The target is a DUF5615 domain-containing protein from Candidatus Gottesmanbacteria.

Target sequence: MKFLADESVEFRFITELRELNYDLISITKDFSGITDKEVLDLAFRQNRILITNDKDFGELVFRLKLPHKGIMLFRLSDDTYLSKLLKFKQVMKRFKTKLSNSFIVITDKKIRIRKFEHVN

Starting nanobody, numbered sequentially along the chain: QVQLQESGGGLVQAGGSLRLSCAASGRTDGIDMMAWFRQTPGKEREFVAAIETDGDFTLYADSVKGRLTISRGNAKNTVSLQMNVLKPDDTAVYYCAALADDGGLSRWYWGQGTQVTVSS

Modelled complex:
């Protein structure tokens, strides 16, 4: 299972996932000028689940219906990389088979999953 | 729905050791992580260490790496925190916590806390 993190995701979170041997690439400031649409398209073309803190990806998927291979949106009040990592591990344990082609919202008290059928 | 009972706190001299224990009861089949947090007066609660209830994942805050060790007890619902080379800065109330999931209701449960005091 492959991931892409956009620029909103903390560097320490990315480092910790790589230490855990997850296949993850990240968008850095060196890609300045890249839009959310271009990030989403890159994740789609590379068959990667997008990890983000940016709720604006919801508009791209639900309103504009842009294709994706899965999106994990973190909406935690404690936004430390530690909290995010613990929730990520819980999602991988409980919902791993539901991540592909789904929009997942991870909050302090709820993990919400919206599955998409056969993204065009 | 998950109840947590800490024990083992107390007064110890700097450089000394202490072992904290925590037992979970109630609806424990949904617990994915058990963890220790600590809090000093006037500061926010900070993460110390976490362990998967049935896996090999552990996570430590940078401030405690190499000195504190989280481990599972003989029962699935117990964890301990071995605290070595204690410093006055480790003085805090230590809280046991459990990250549990019930059908996407993903939340932390907290113990009452146990005081650890490290004297110089």
């Amino acid at each position: 299972m492959k991931f892409l993190a956009d620029e909103s995701v903390e560097f320490r979170f990315i480092t910790e996932l790589r230490e855990l041997n997850y296949d993850l690439i990240s968008i850095t400031k060196d890609f300045s000028g890249i839009t959310d649409k271009e990030v989403l398209d890159l994740a789609f073309r590379q068959n990667r689940i997008l990890i983000t803190n940016d709720k604006d990806f919801g508009e791209l998927v639900f309103r504009l219906k842009l294709p994706h291979k899965g999106i994990m949106l973190f909406r935690l009040s404690d936004d430390t990389y530690l909290s995010k990592l613990l929730k990520f591990k819980q999602v991988m344990k409980r919902f791993k088979t539901k991540l592909s082609n789904s929009f997942i919202v991870i909050t302090d008290k709820k993990i919400r999953i919206r599955k998409f059928e056969h993204v065009n | 729905q998950v109840q947590l009972q800490e024990s083992g706190g107390g007064l110890v001299q700097a450089g000394g050791s202490l072992r904290l224990s925590c037992a979970a009861s109630g609806r424990t089949d949904g617990i994915d992580m058990m963890a220790w947090f600590r809090q000093t007066p006037g500061k926010e609660r900070e993460f110390v260490a976490a362990i998967e209830t049935d896996g090999d994942f552990t996570l430590y805050a940078d401030s405690v790496k190499g000195r504190l060790t989280i481990s599972r007890g003989n029962a699935k619902n117990t964890v301990s925190l071995q605290m070595n080379v204690l410093k006055p800065d480790d003085t805090a109330v230590y809280y046991c916590a459990a990250l549990a999931d019930d059908g996407g209701l993903s939340r932390w449960y907290w113990g009452q806390g146990t005081q650890v005091t490290v004297s110089s």

All structures and binding effects here were computed rather than measured.

## Step 1: G104K/S106D

Computed against the starting design, G104K/S106D was strongly negative for binding. In the binder's CDR3, G104 had made a backbone hydrogen bond with target I111, while S106 had hydrogen-bonded to target K87, Q90 and K109. The mutant could not be placed reliably. Added bulk and charge may have disturbed this closely fitted loop.

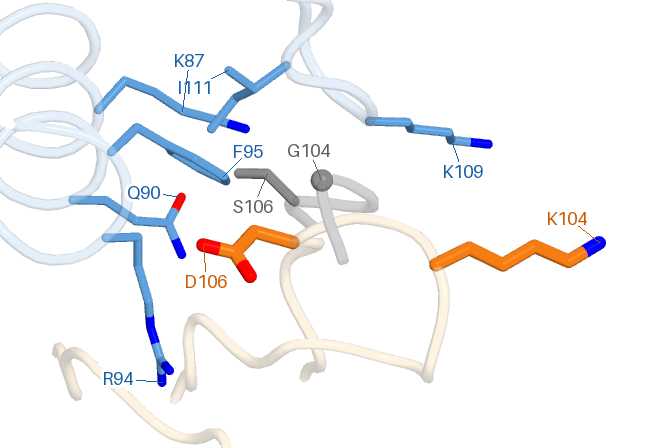
G104K/S106D on the earlier pose near target K87, Q90, K109 and I111, with old side chains gray, new ones orange and target residues blue. Only one of the repeated predictions is pictured each time, with dashes for its possible hydrogen bonds; a bond that most other predictions lack is treated as absent in the text.

## Step 2: D32T/S106A

From what the model said, D32T/S106A likely diminished binding greatly. CDR1 residue D32 had formed salt bridges with target K93 and R94 and a hydrogen bond with Q90. Threonine lacks that charge, and alanine lacks the hydroxyl of S106, so either loss could explain why no dependable pose emerged.

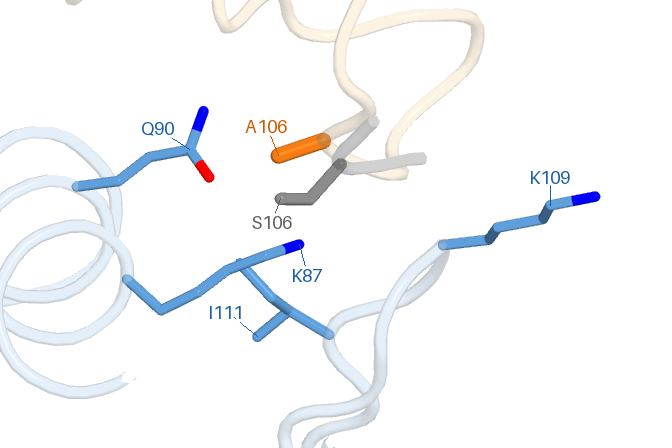
S106A on the earlier pose, beside target K87, Q90, K109 and I111.

## Step 3: D32Q/D54W

With D32Q/D54W applied, binding was presumably much reduced. CDR2 residue D54 had shared target K93 with D32 as a salt-bridge partner. Both acids facing this basic patch were now neutral, a plausible reason why the model found no convincing complex.

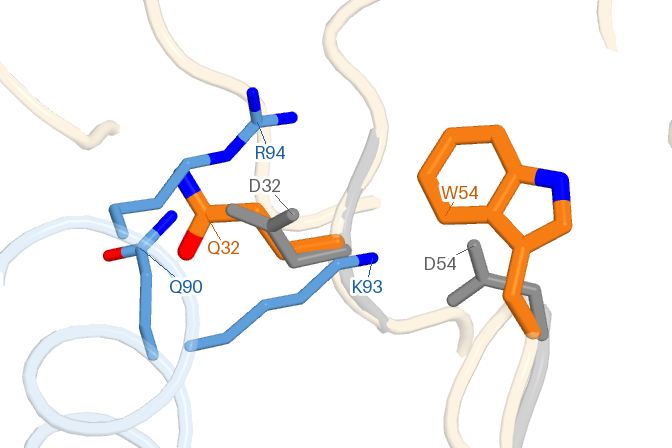
D32Q/D54W on the earlier pose, with target Q90, K93 and R94.

## Step 4: D32F/F57Y

The binder bearing D32F/F57Y was predicted to fall far short of the incumbent, still the starting design. Its placement was uncertain. CDR2 residue F57 had rested against target L20 and K89, and tyrosine only adds a hydroxyl. The harsher change chemically was a hydrophobic ring at position 32, facing charged target residues.

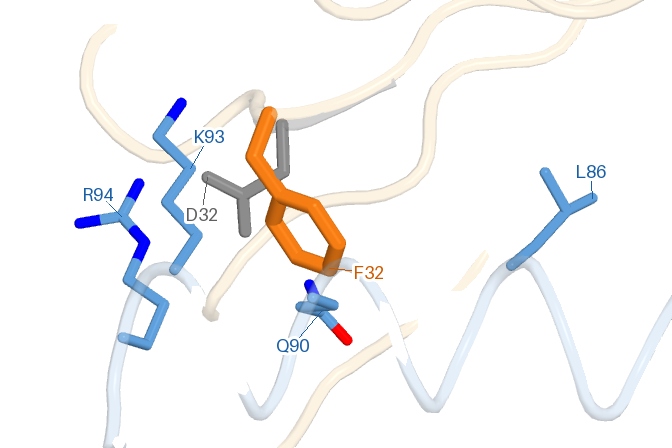
D32F on the earlier pose, near target Q90, K93 and R94.

## Step 5: D32T/F57Y

The modelled effect of D32T/F57Y on binding was a large reduction. The nanobody docked differently: T32 hydrogen-bonded to target Q46, and Y57 met target D41, L42 and R45. Losing the D32 salt bridges may have unmoored it from the original site.

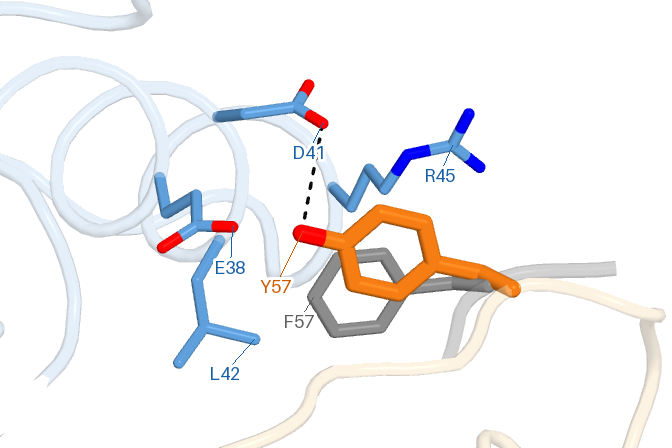
F57Y near target D41, L42 and R45, with the old binder laid onto the new pose.

## Step 6: L99Y/S106E

L99Y/S106E likely made a far poorer binder than the incumbent. CDR3 residue L99 had nestled against target L86 and Q90. No trustworthy pose came out, perhaps because both replacements were too large. Having target lysines near position 106 did not guarantee that an acid would fit.

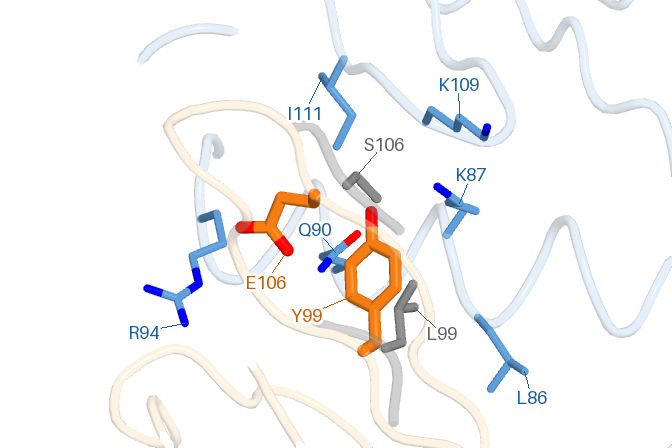
L99Y/S106E on the earlier pose, among target L86, K87, Q90 and K109.

## Step 7: D32N/D101N

D32N/D101N was computed to be strongly negative for binding, and its pose was unresolved. CDR3 residue D101 had lain against target F95. Asparagine keeps roughly the shape of aspartate without the charge, which suggests that negative charge mattered at one or both positions.

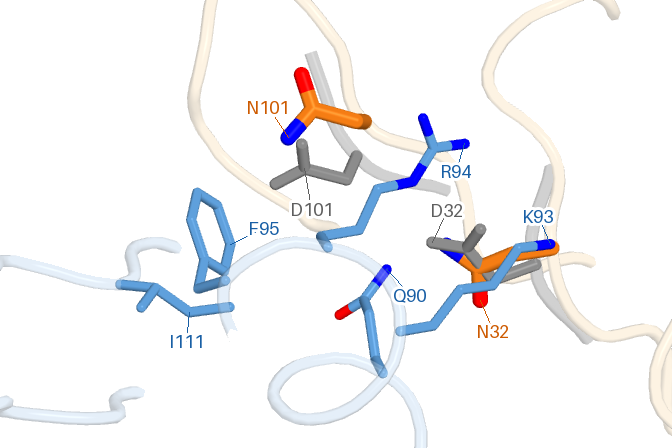
D32N/D101N on the earlier pose, near target K93, R94 and F95.

## Step 8: D54S/G104R

According to the model, D54S/G104R likely weakened binding severely. The pose shifted, leaving S54 without a lasting partner where D54 had paired with target K93. R104 hydrogen-bonded to target N21 instead of I111. Removing an acid and adding a base probably suited the original, positively charged site poorly.

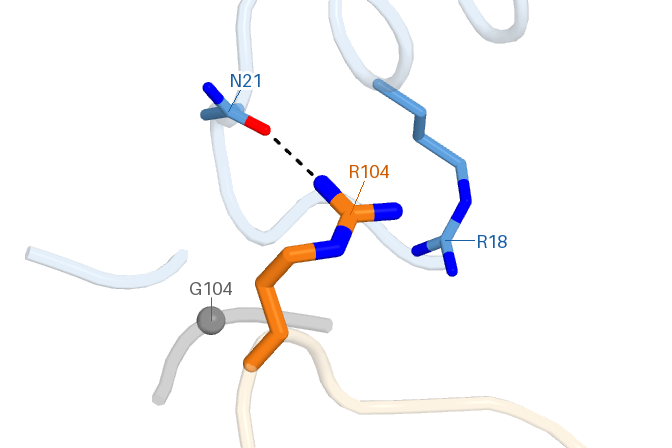
G104R near target R18 and N21, with the old binder laid onto the new pose.

## Step 9: F57Y/G103D

With F57Y/G103D applied, predicted binding was enhanced, and this design became the incumbent. Y57 kept the contacts with target L20 and K89 and added L85. Elsewhere in the binder, E52 gained a salt bridge with target K89, M33 reached L86, and D101 reached R94.

CDR3 residue 103 made no persistent contact before or after, though its new charge may complement the basic surface. Neither mutation can be credited alone. The tolerance of Y57 here does point to the loss of D32 as the trouble in steps 4 and 5.

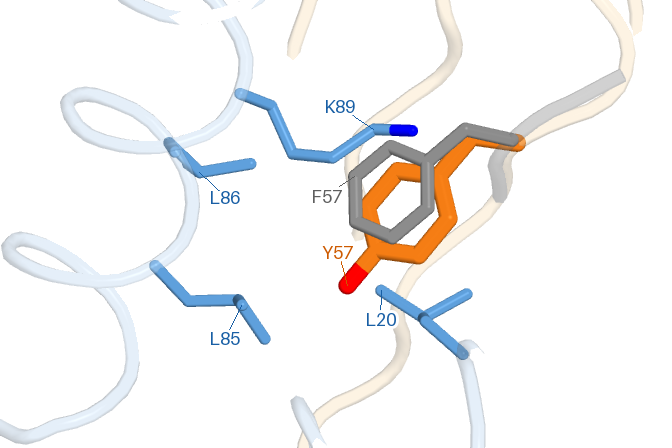
F57Y beside target L20, L85, L86 and K89.

## Step 10: M33A/G55S

The binder bearing M33A/G55S outperformed the incumbent in the prediction, and both mutations were carried forward with F57Y/G103D. CDR1 residue M33 had pressed against target L86 and K89, whereas A33 only grazed L86. Position 55 in CDR2 remained without a stable partner. Binder E52 now lay against target K89, so trimming the methionine may have made room for that pairing, although S55 could also have contributed.

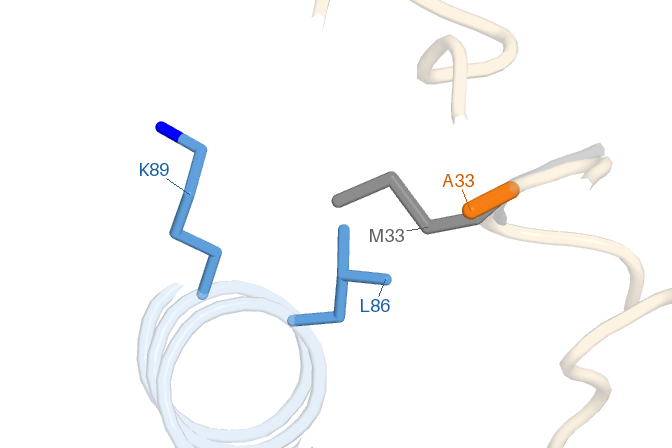
M33A next to target L86 and K89.

## Step 11: D32A/Y57F

Judged against the new incumbent, the predicted effect of D32A/Y57F was a steep drop in binding, with no reliable pose. Phenylalanine at 57 had already reached target L20 and K89 in the starting design. The likelier cause was therefore alanine at 32, which cannot form salt bridges with target K93 and R94.

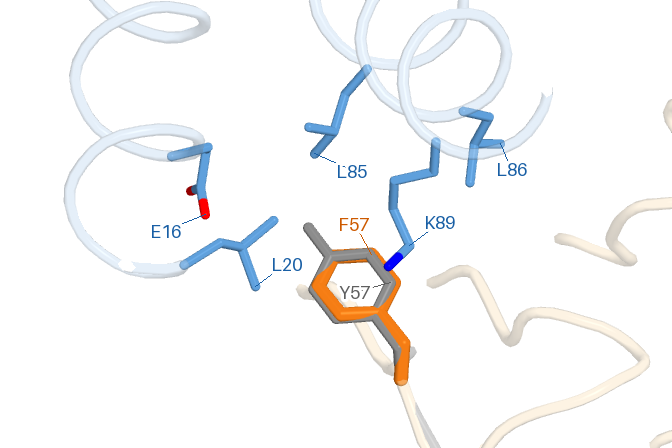
Y57F near target L20, L85 and K89.

## Step 12: D29Y/W108I

D29Y/W108I likely left the nanobody far behind the incumbent as a binder. CDR1 residue D29 had only brushed target R94, while CDR3 residue W108 had covered target L86. The model could not settle on a complex. Isoleucine may be too small to replace that broad ring, and another acid was lost as well.

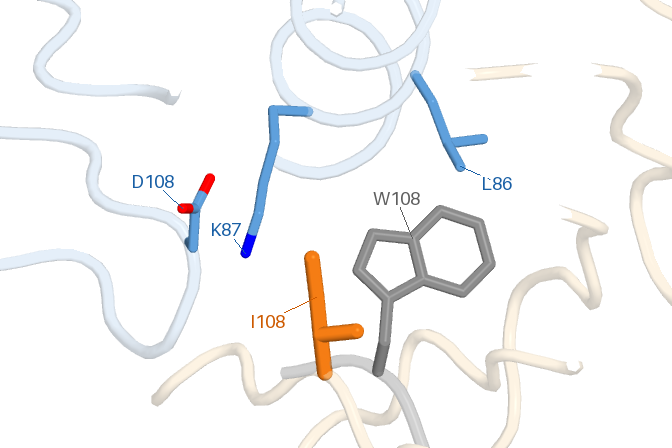
W108I near target L86, K87 and D108.

## Step 13: L99F/D101E

Computed against the incumbent, L99F/D101E was heavily negative for binding. L99 had fitted against target L86, K87 and Q90, and D101 against R94 and F95. Both mutations preserved the general chemistry while adding size, so the absence of a credible pose hints at limited room.

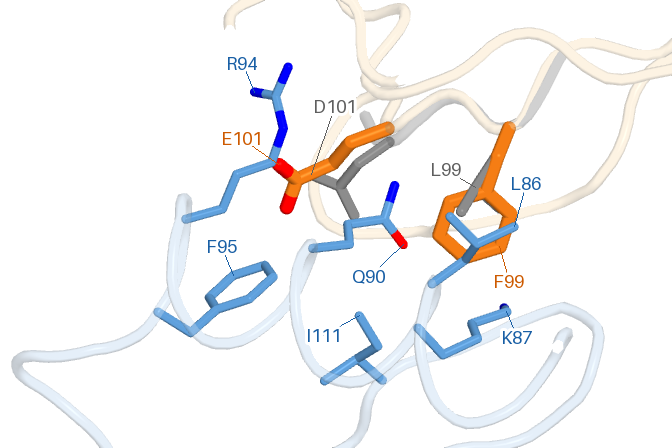
L99F/D101E on the earlier pose, among target L86, Q90, R94 and F95.

## Step 14: G30S/I31T

The model indicated that G30S/I31T likely diminished binding sharply, and it gave no firm placement. In CDR1, the G30 backbone had hydrogen-bonded to target R94, while I31 had only skimmed K93 and R94. These contacts do not explain the size of the loss, though the loop's shape may depend on either residue.

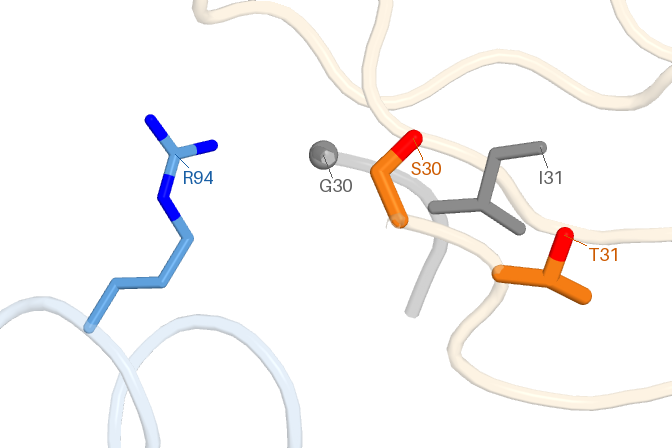
G30S/I31T beside target R94.

## Step 15: D29E/Y57K

With D29E/Y57K applied, binding was presumably far weaker. E29 touched target R94 lightly, as D29 had. K57 lost the ring's contact with target L20 and scarcely reached K89. Poorer hydrophobic packing and repulsion between the lysines are plausible causes.

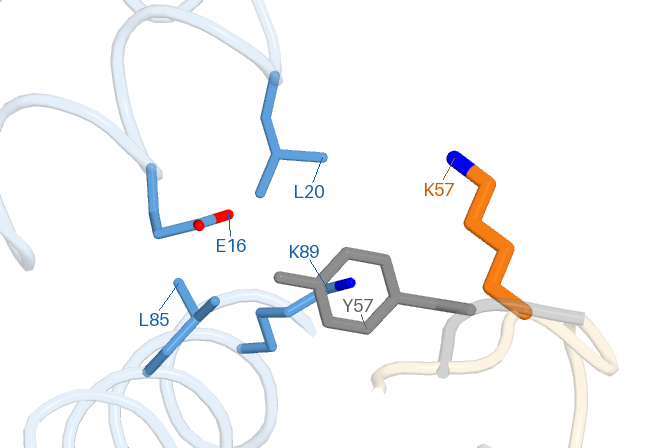
Y57K near target E16, L20, L85 and K89.

## Step 16: A100S/G104V

The binder bearing A100S/G104V was predicted to underperform the incumbent badly. CDR3 position 100 stayed in marginal contact with target Q90, and V104 kept the backbone bond to target I111. However, binder G30 lost its hydrogen bond to R94, D32 its packing against K93, and D101 its contact with F95. The branched valine may have displaced neighboring parts of the interface.

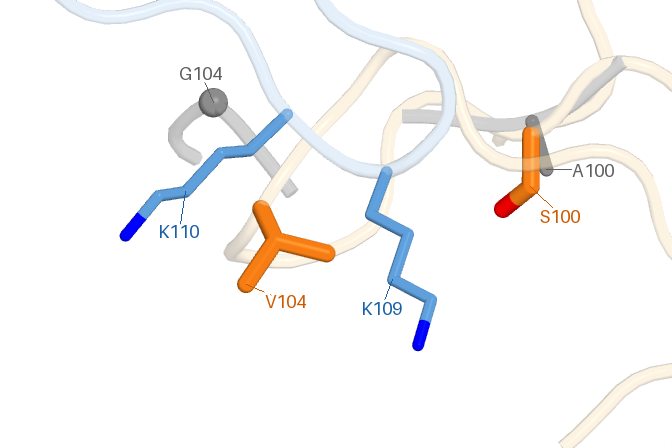
A100S/G104V near target K109 and K110, with the old binder laid onto the new pose.

## Step 17: Y57H/G104M

The computed effect of Y57H/G104M was a large reduction in binding. H57 hydrogen-bonded to target K89 but gave up the packing against L20 and K89. M104 kept the backbone bond to target I111 and reached F95 and I113, while binder D101 lost F95. The new contacts apparently did not make up for those lost.

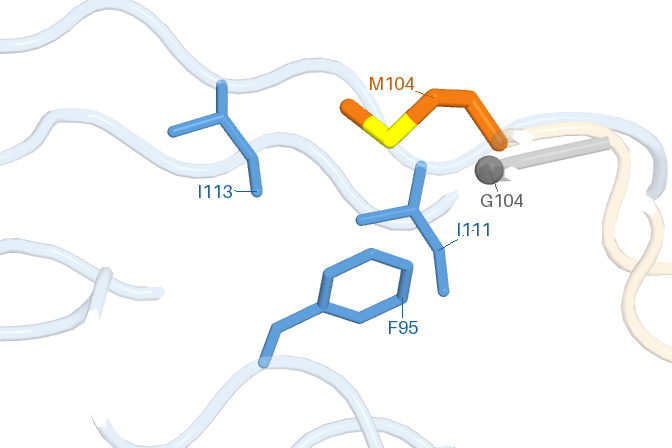
G104M among target F95, I111 and I113.

## Step 18: L99F/G104Y

L99F/G104Y likely gave a much poorer binder than the incumbent, with no well-supported pose. Large rings replaced both the leucine against target L86, K87 and Q90 and the glycine bonded to target I111. Crowding around CDR3 is a reasonable guess.

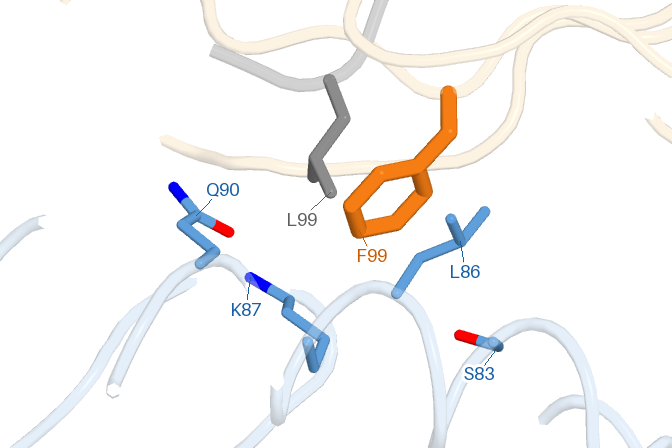
L99F near target S83, L86, K87 and Q90.

## What the target wants

The best design came from step 10 and carried M33A/G55S/F57Y/G103D. It was predicted to bind far better than the start, with a confidently modelled interface.

Final sequence: QVQLQESGGGLVQAGGSLRLSCAASGRTDGIDAMAWFRQTPGKEREFVAAIETDSDYTLYADSVKGRLTISRGNAKNTVSLQMNVLKPDDTAVYYCAALADDDGLSRWYWGQGTQVTVSS

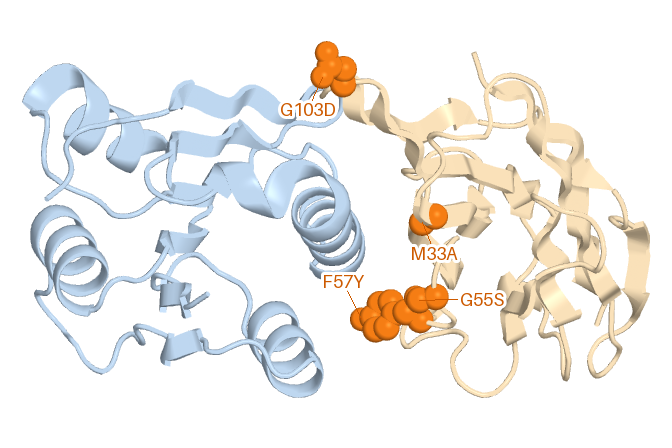
The final complex, with the target pale blue, the binder pale orange and side chains that differ from the start as orange spheres.

The predictions favor acids facing the target's basic residues: binder D32 against K93 and R94, D54 against K93, E52 against K89, and framework D62 against R12. Every design that replaced D32 fared much worse.

They also favor hydrophobic cover for target L82, L85 and L86, supplied by binder F47, A50, L59, L99 and W108. Position 57 appears to want phenylalanine or tyrosine against target L20 and K89, and a small residue worked at 33.

In CDR3, the predictions favor keeping G104 and S106, which hydrogen-bond through the backbone to the target's K109 to I111 stretch, with S106 also engaging K87 and Q90. They argue against removing interface acids, adding positive charge, altering the G30/I31 segment, or enlarging positions 99, 101, 104 and 106. Since all mutations came in pairs, these preferences for individual positions remain inferences.